Nanobody design against Robinsoniella acylphosphatase

The target was an acylphosphatase from Robinsoniella, or possibly one domain of it. The site was a face of beta strands and adjoining loops, mixing hydrophobic and charged side chains.

Target sequence: MKVRKRLIILGTGSEKRLKPRLFFMAGKMGLSGWIINMSTGVLEAEFQGDERRIQKYIDRITAEYNLNMDNIRCELVEMDEADDGSLRIG

Starting nanobody: EVQLVESGGGLVQAGGSLGLSCSASGLTLSTYANGWYRQAPGKQREFVARINERGDTLYADTVKGRFTISRDNAKNTVYLQMNSLKPEDTAVYYCSSFKGPRTDYWGQGTLVTVSS

This is the structural model for those sequences.
């Protein structure tokens, strides 16, 4: 089932390589959407695609990048009808 | 044109309360994620509170239990109720509306000063 999910990752602090790593993994897993820094210590992303693939991505980034699950919020959001399959980093 | 206008800032004693408002024109707030951020002199802008399109809220640990974000869709306005204020809450407070990296809007800010 195709869905769009928003991830909000708090407490990212001074981790300079987290955003590029999240972007790389999302690209490897064929997800579309975007990742940005909203403010110091807060990363926000939206991904659209197969729900199981998005869940695998979340599980993988938490394990591989040693993220605290208490600092990750995942929200179901409205599908982006204009999504062209691309993945952007900002 | 899109405009976000903060109001309600001012001087308040420590332990006191203050309510901020952010009125929007040119967009419908309920279709965006809305947030409050603050910046104290010499510091980077930090997250305060966020309310998503469904009304779910999220708070920075430093304000949890003291601040409440809410939205009135009929008035197209988002609020930040600040209770038990501390001098370290002194900052310029900005509201934002966000839908993606190219659709983020910011107000000009409203100053909150908390005196001890």
């Amino acid at each position: 089932m195709k869905v769009r999910k928003r991830l909000i990752i708090l407490g990212t602090g001074s981790e300079k390589r987290l955003k590029p790593r999240l972007f790389f993994m999302a690209g490897k897993m064929g997800l579309s959407g975007w990742i940005i820094n909203m403010s110091t210590g807060v990363l926000e992303a939206e991904f659209q695609g197969d729900e199981r693939r998005i869940q695998k991505y979340i599980d993988r980034i938490t394990a591989e990048y040693n993220l605290n699950m208490d600092n990750i919020r995942c929200e179901l959001v409205e599908m982006d009808e204009a999504d062209d399959g691309s993945l952007r980093i900002g | 044109e899109v405009q976000l206008v903060e109001s309600g800032g001012g001087l308040v004693q420590a332990g006191g309360s203050l309510g901020l408002s952010c009125s929007a024109s040119g967009l419908t707030l309920s279709t965006y994620a809305n947030g409050w951020y603050r910046q104290a002199p010499g510091k980077q802008r930090e997250f305060v509170a966020r309310i998503n399109e469904r009304g779910d809220t999220l708070y920075a640990d430093t304000v949890k239990g003291r601040f409440t974000i809410s939205r009135d869709n009929a008035k197209n306005t988002v609020y930040l109720q600040m209770n038990s204020l501390k001098p370290e809450d002194t900052a310029v407070y900005y509201c934002s509306s966000f839908k993606g990296p190219r659709t983020d809007y910011w107000g000009q800010g409203t100053l909150v000063t908390v005196s001890s």

Numbering runs sequentially along each chain rather than by an antibody scheme. All structures and binding effects here were computed, not measured. Each variant was compared with its parent, the best design up to that point. Substitutions were always in the binder.

In terms of predicted binding, Arg54Val was neither a gain nor a loss. This CDR2 arginine had only grazed target Leu76, and valine made no lasting contact, so little seemed to be at stake. Binder Phe47 gained a backbone hydrogen bond to target Ser39, but the parent was kept.

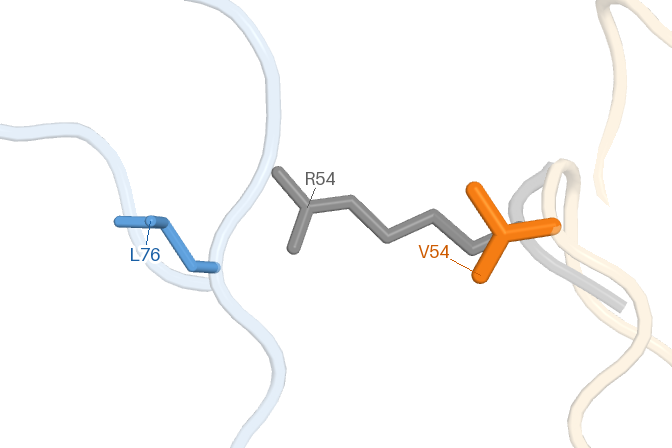
Arg54Val near target Leu76, with the old side chain gray, the new one orange and target residues blue. In every panel, a dashed line is a polar contact in that particular model; a bond that most other predictions lack is treated as absent in the text.

After Asn52Arg, Leu58Ala and Phe98Ser, the binder was predicted to bind far more loosely. It could not be placed reliably. Asn52 had hydrogen-bonded to target Glu75, Leu58 had rested on target Ile8, Leu10 and Arg73, and Phe98 had covered target Trp34, Ile36, Met38 and Glu44. Lost hydrophobic bulk may have mattered, but the effects could not be separated.

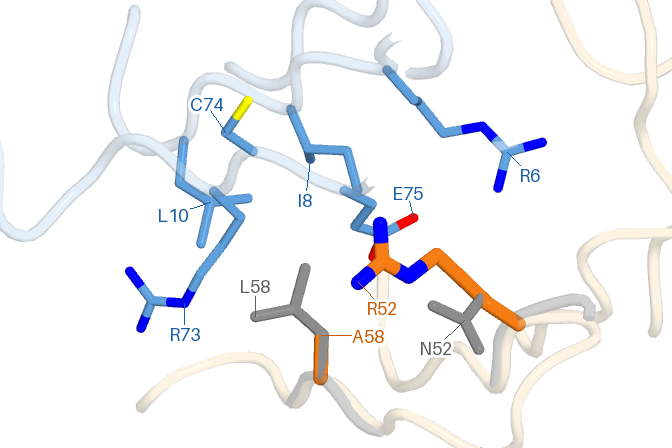
Asn52Arg and Leu58Ala, overlaid on the parent's pose, near target Ile8, Leu10, Arg73 and Glu75.

Together, Ser96Gly and Phe98Asn in CDR3 seemed to hurt predicted binding. Ser96 had made no lasting contact, while asparagine removed the ring lying against target Trp34, Ile36 and Met38. The modelled pose was too uncertain to show what took its place.

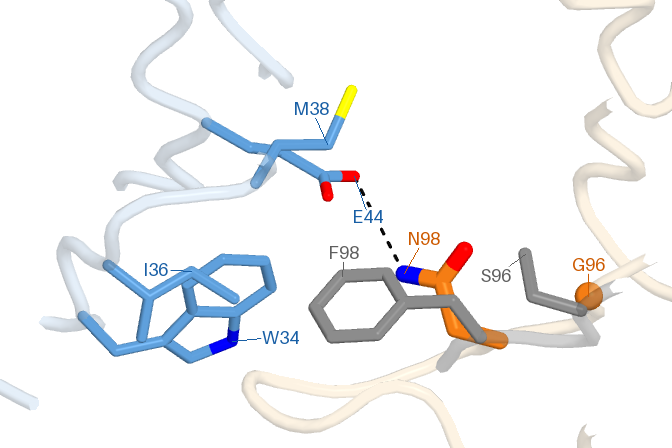
Ser96Gly and Phe98Asn near target Trp34, Ile36, Met38 and Glu44.

In silico, the affinity of the variant with Arg50Ile, Glu53Asp and Pro101Phe declined sharply, and its pose was uncertain. Arg50 had formed salt bridges with target Glu44 and Glu75, Glu53 had paired with target Arg6, and Pro101 had sat against target Trp34 and Ile36. Removing a charge, shortening an acid or enlarging the proline could each have contributed.

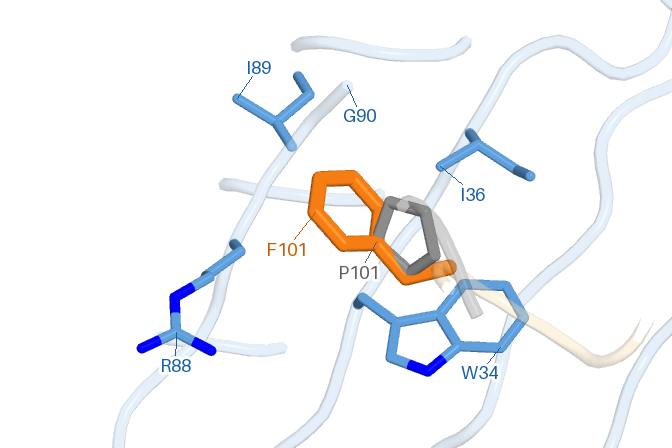
Pro101Phe near target Trp34, Ile36 and Arg88.

For predicted binding, the combination of Glu53Leu, Arg54Ile and Gly100Leu was a large step backward. No dependable pose emerged. Leucine could not reproduce Glu53's salt bridge to target Arg6, which may explain part of the loss. Arg54 and Gly100 had only brushed target Leu76 and Trp34, respectively.

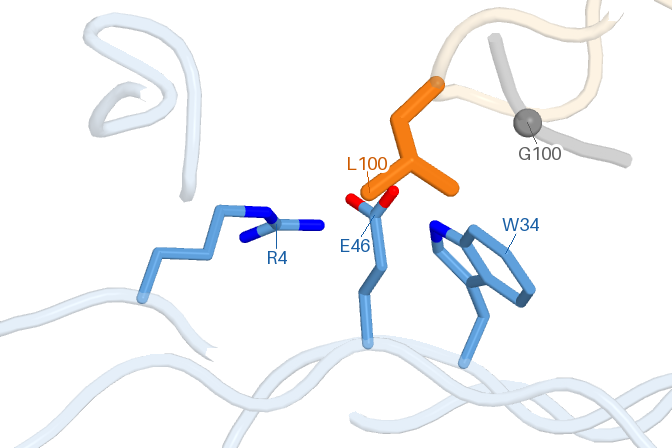
Gly100Leu, overlaid on the parent's pose, near target Trp34 and Glu46.

With Lys99Trp and Pro101Trp, the binder was expected to bind much more weakly, and its placement was unclear. Lys99 had lightly touched target Trp34 and Glu46, while Pro101 had fitted against Trp34 and Ile36. The bulky indoles may have crowded this patch or reshaped CDR3.

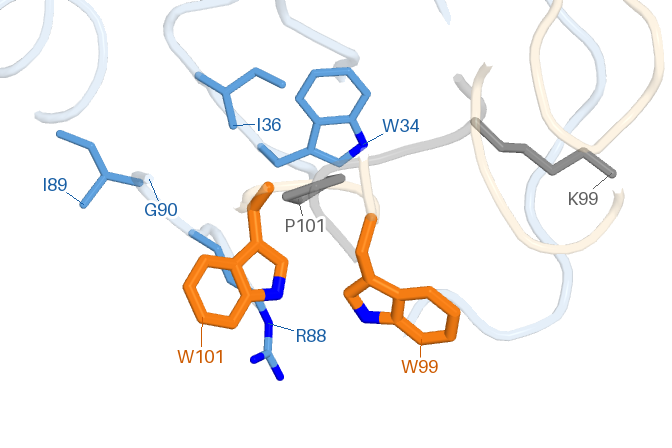
Lys99Trp and Pro101Trp near target Trp34, Ile36 and Arg88.

Asn52Asp seemed to hurt predicted binding badly, leaving no trustworthy pose. The neutral amide had hydrogen-bonded to target Glu75. Aspartate is nearly the same size but cannot normally donate that bond, and its negative charge probably repelled the glutamate.

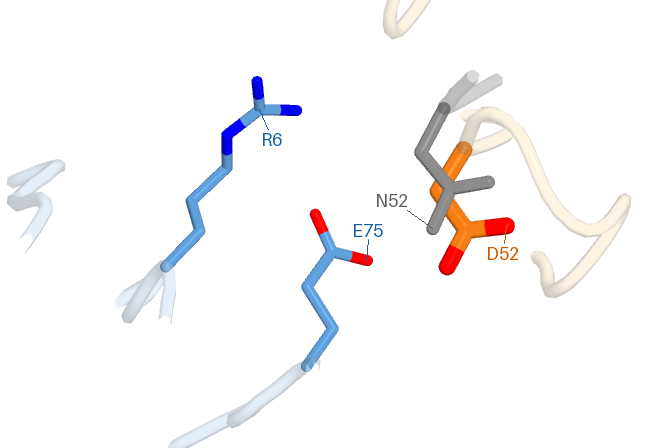
Asn52Asp near target Arg6 and Glu75.

Computed affinity fell steeply with Arg50Tyr and Pro101Gly, and the pose was again unresolved. Tyrosine gave up the salt bridges to target Glu44 and Glu75, and glycine removed the ring that had met target Trp34 and Ile36. Either loss could have been responsible.

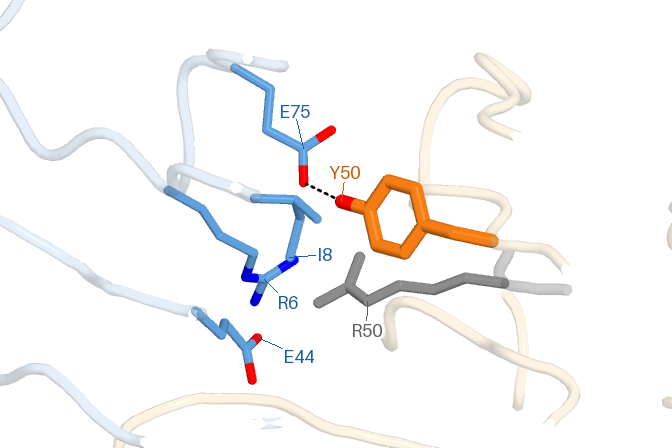
Arg50Tyr near target Arg6, Ile8, Glu44 and Glu75.

In terms of predicted binding, Leu58Gln was a major setback. The variant lacked a reliable pose. Leucine had nestled against target Ile8, Leu10 and Arg73, and a polar amide presumably suited that largely hydrophobic surface poorly.

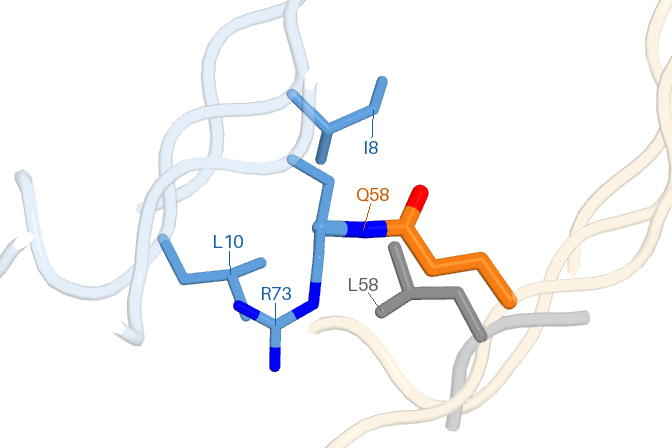
Leu58Gln near target Ile8, Leu10 and Arg73.

After Leu58Ile, Phe98Asn and Asp104Val, the binder was predicted to bind tighter, and this variant became the parent. Ile58 stayed against target Ile8 and Arg73 but lost Leu10. Asn98 gave up target Trp34 and Ile36, kept Met38 and hydrogen-bonded to Glu44. Val104 also met Met38, whereas aspartate had made no lasting contact. Phe98Asn had been part of an earlier loss, so its value may have depended on its companions.

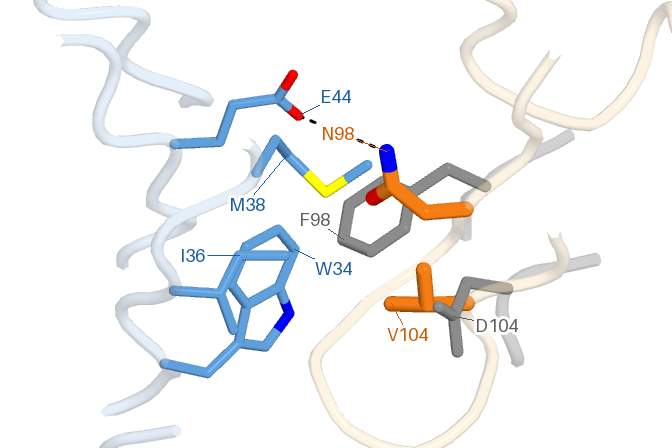
Phe98Asn and Asp104Val near target Trp34, Ile36, Met38 and Glu44.

The Gly100Thr substitution seemed to weaken predicted binding. Glycine had skimmed target Trp34 and Ile36, and threonine skimmed only Trp34. A main-chain hydrogen bond between binder Arg45 and target Thr40 disappeared, suggesting that the added side chain shifted the binder.

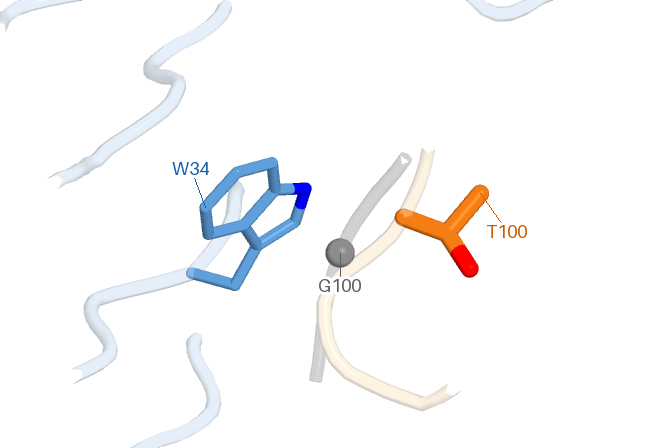
Gly100Thr near target Trp34.

In silico, affinity improved with Gly55Asp and Ser96Gly, and both were carried forward. Position 55 stayed clear of the target and position 96 still just grazed target Met38, so the benefit was probably indirect. Binder Ile58 reached target Leu10, Asn98 reached target Ile36, and a hydrogen bond to target Thr40 was gained at the Arg45 backbone and lost at Gln44.

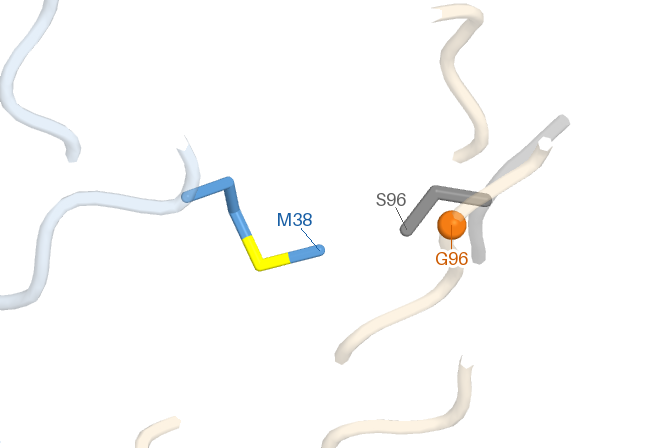
Ser96Gly near target Met38.

For predicted binding, Arg54Phe was a long step back, with no well-defined pose. In this parent, Arg54 hydrogen-bonded to the backbone of target Leu76, which a phenyl ring cannot do. Valine had been tolerated earlier, when that bond was absent, so the cost may have reflected the newer parent or the ring's bulk.

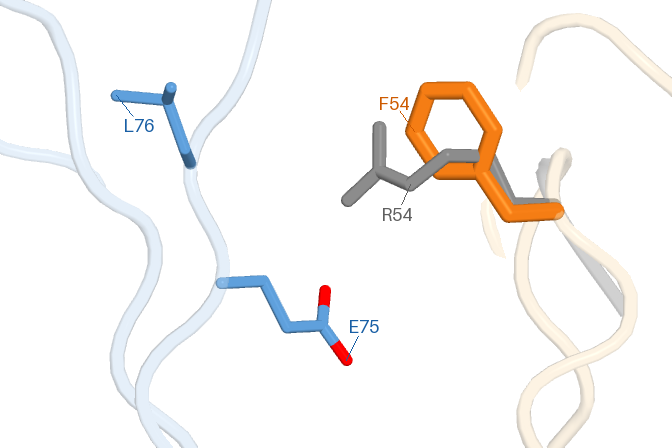
Arg54Phe, overlaid on the parent's pose, near target Glu75 and Leu76.

With Ala33Val, the binder was expected to bind more tightly, and the substitution was kept. This CDR1 alanine had made no lasting contact, whereas valine just reached target Arg6 and Glu44, perhaps filling a gap. Binder Phe47 lost contact with target Leu10 and Asp56 came near the like-charged target Glu75, so the contacts only partly explained the gain.

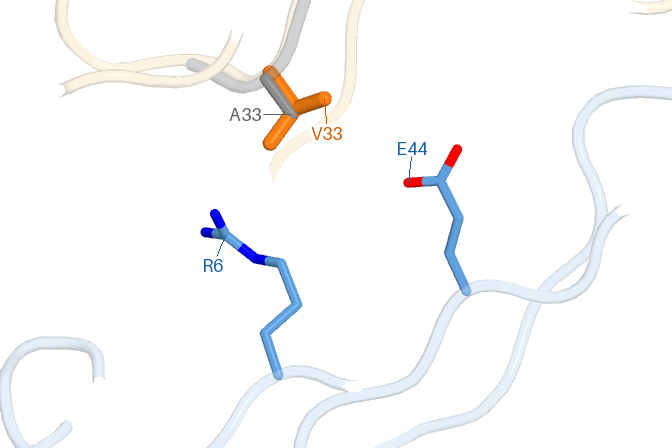
Ala33Val near target Arg6 and Glu44.

Gly100Ile seemed to hurt predicted binding severely. Isoleucine pressed against target Trp34 and Ile36, and binder Arg50 gained contact with target Glu44. However, binder Asn98 lost target Ile36 and Met38, and Arg45 lost its hydrogen bond to the Met38 backbone. Closer local packing apparently came at the expense of the wider fit.

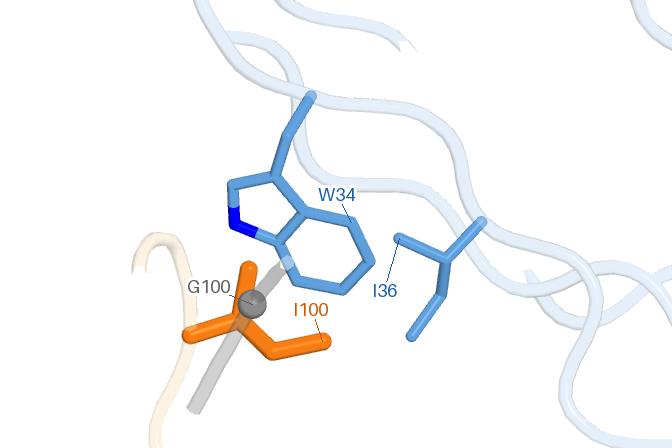
Gly100Ile near target Trp34 and Ile36.

Modelled affinity dropped sharply with Gly100Pro and Val104Asn. Proline lay against target Trp34, but asparagine abandoned valine's contact with target Met38. Binder Tyr37 also lost Met38, and Arg45 lost its hydrogen bonds to target Met38 and Thr40. Either a stiffer loop or a more polar position 104 could have been the cause.

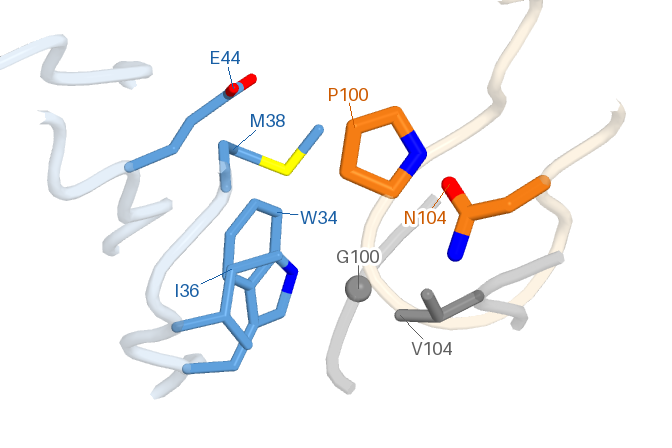
Gly100Pro and Val104Asn near target Trp34, Ile36 and Met38.

In terms of predicted binding, Gly100Trp was far behind the parent. The indole met target Trp34, but binder Asn98 left target Ile36, and Arg45 again lost its bonds to target Met38 and Thr40. Every replacement of Gly100 had come with a loss, suggesting that the loop needed glycine's small size or backbone freedom.

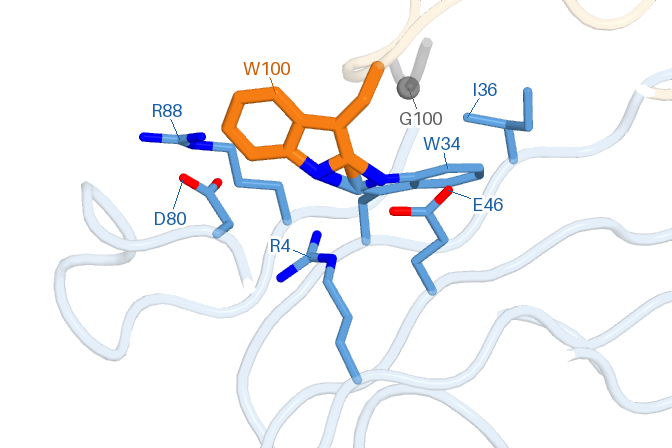
Gly100Trp near target Trp34, Ile36 and Arg88.

After Val33Gln and Thr103Asn, the binder was predicted to bind tighter, and both were retained. Where valine had only brushed the target, glutamine lay along target Arg6 and hydrogen-bonded to Glu44, although binder Arg50 lost target Ile8. Position 103 made no lasting contact before or after. The longer polar side chain at 33 offered the clearer explanation, but it was not tested alone.

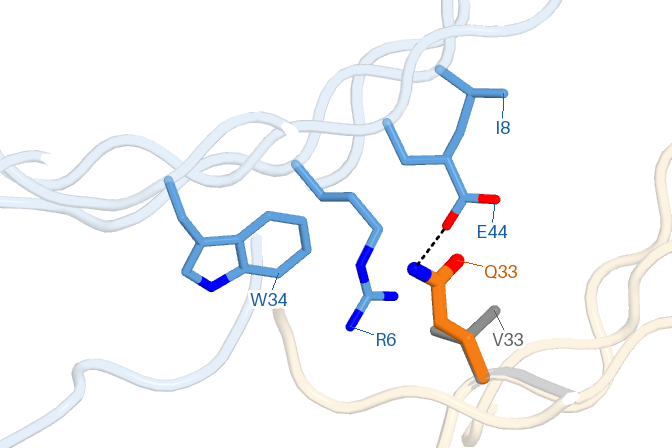
Val33Gln near target Arg6, Ile8, Trp34 and Glu44.

That variant was the best overall, with a confidently modelled interface and far better predicted binding than the start. It carried Ala33Gln, Gly55Asp, Leu58Ile, Ser96Gly, Phe98Asn, Thr103Asn and Asp104Val.

Final nanobody: EVQLVESGGGLVQAGGSLGLSCSASGLTLSTYQNGWYRQAPGKQREFVARINERDDTIYADTVKGRFTISRDNAKNTVYLQMNSLKPEDTAVYYCGSNKGPRNVYWGQGTLVTVSS

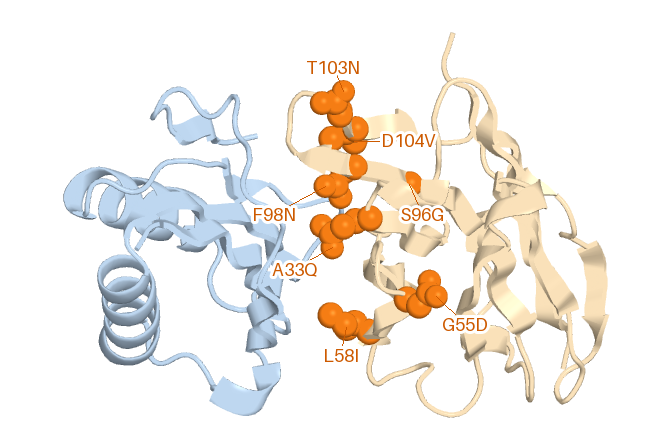
The final complex, with the target pale blue, the binder pale orange and side chains that differ from the start as orange spheres.

Around the target's charged residues, the predictions favored matched polar partners: binder Gln33 and Asn98 for Glu44, Arg50 and neutral Asn52 for Glu75, and Glu53 for Arg6. Arg54 added a hydrogen bond to the backbone of target Leu76. On the hydrophobic patches they favored compact nonpolar side chains: Ile58 against target Ile8 and Leu10, Pro101 against Trp34 and Ile36, and Val104 against Met38. Framework residues Tyr37, Gln44, Arg45, Phe47 and Trp106 held the target loop from Met38 to Thr40. Support for the choices at 50, 53, 98, 101 and 104, and for glutamine at 33, came only from contacts and combined substitutions.

The predictions argued against an acid at binder position 52, a polar residue at 58, phenylalanine at 54 and any side chain at 100, where extra contact with target Trp34 did not make up for loosening the hold on the Met38 loop.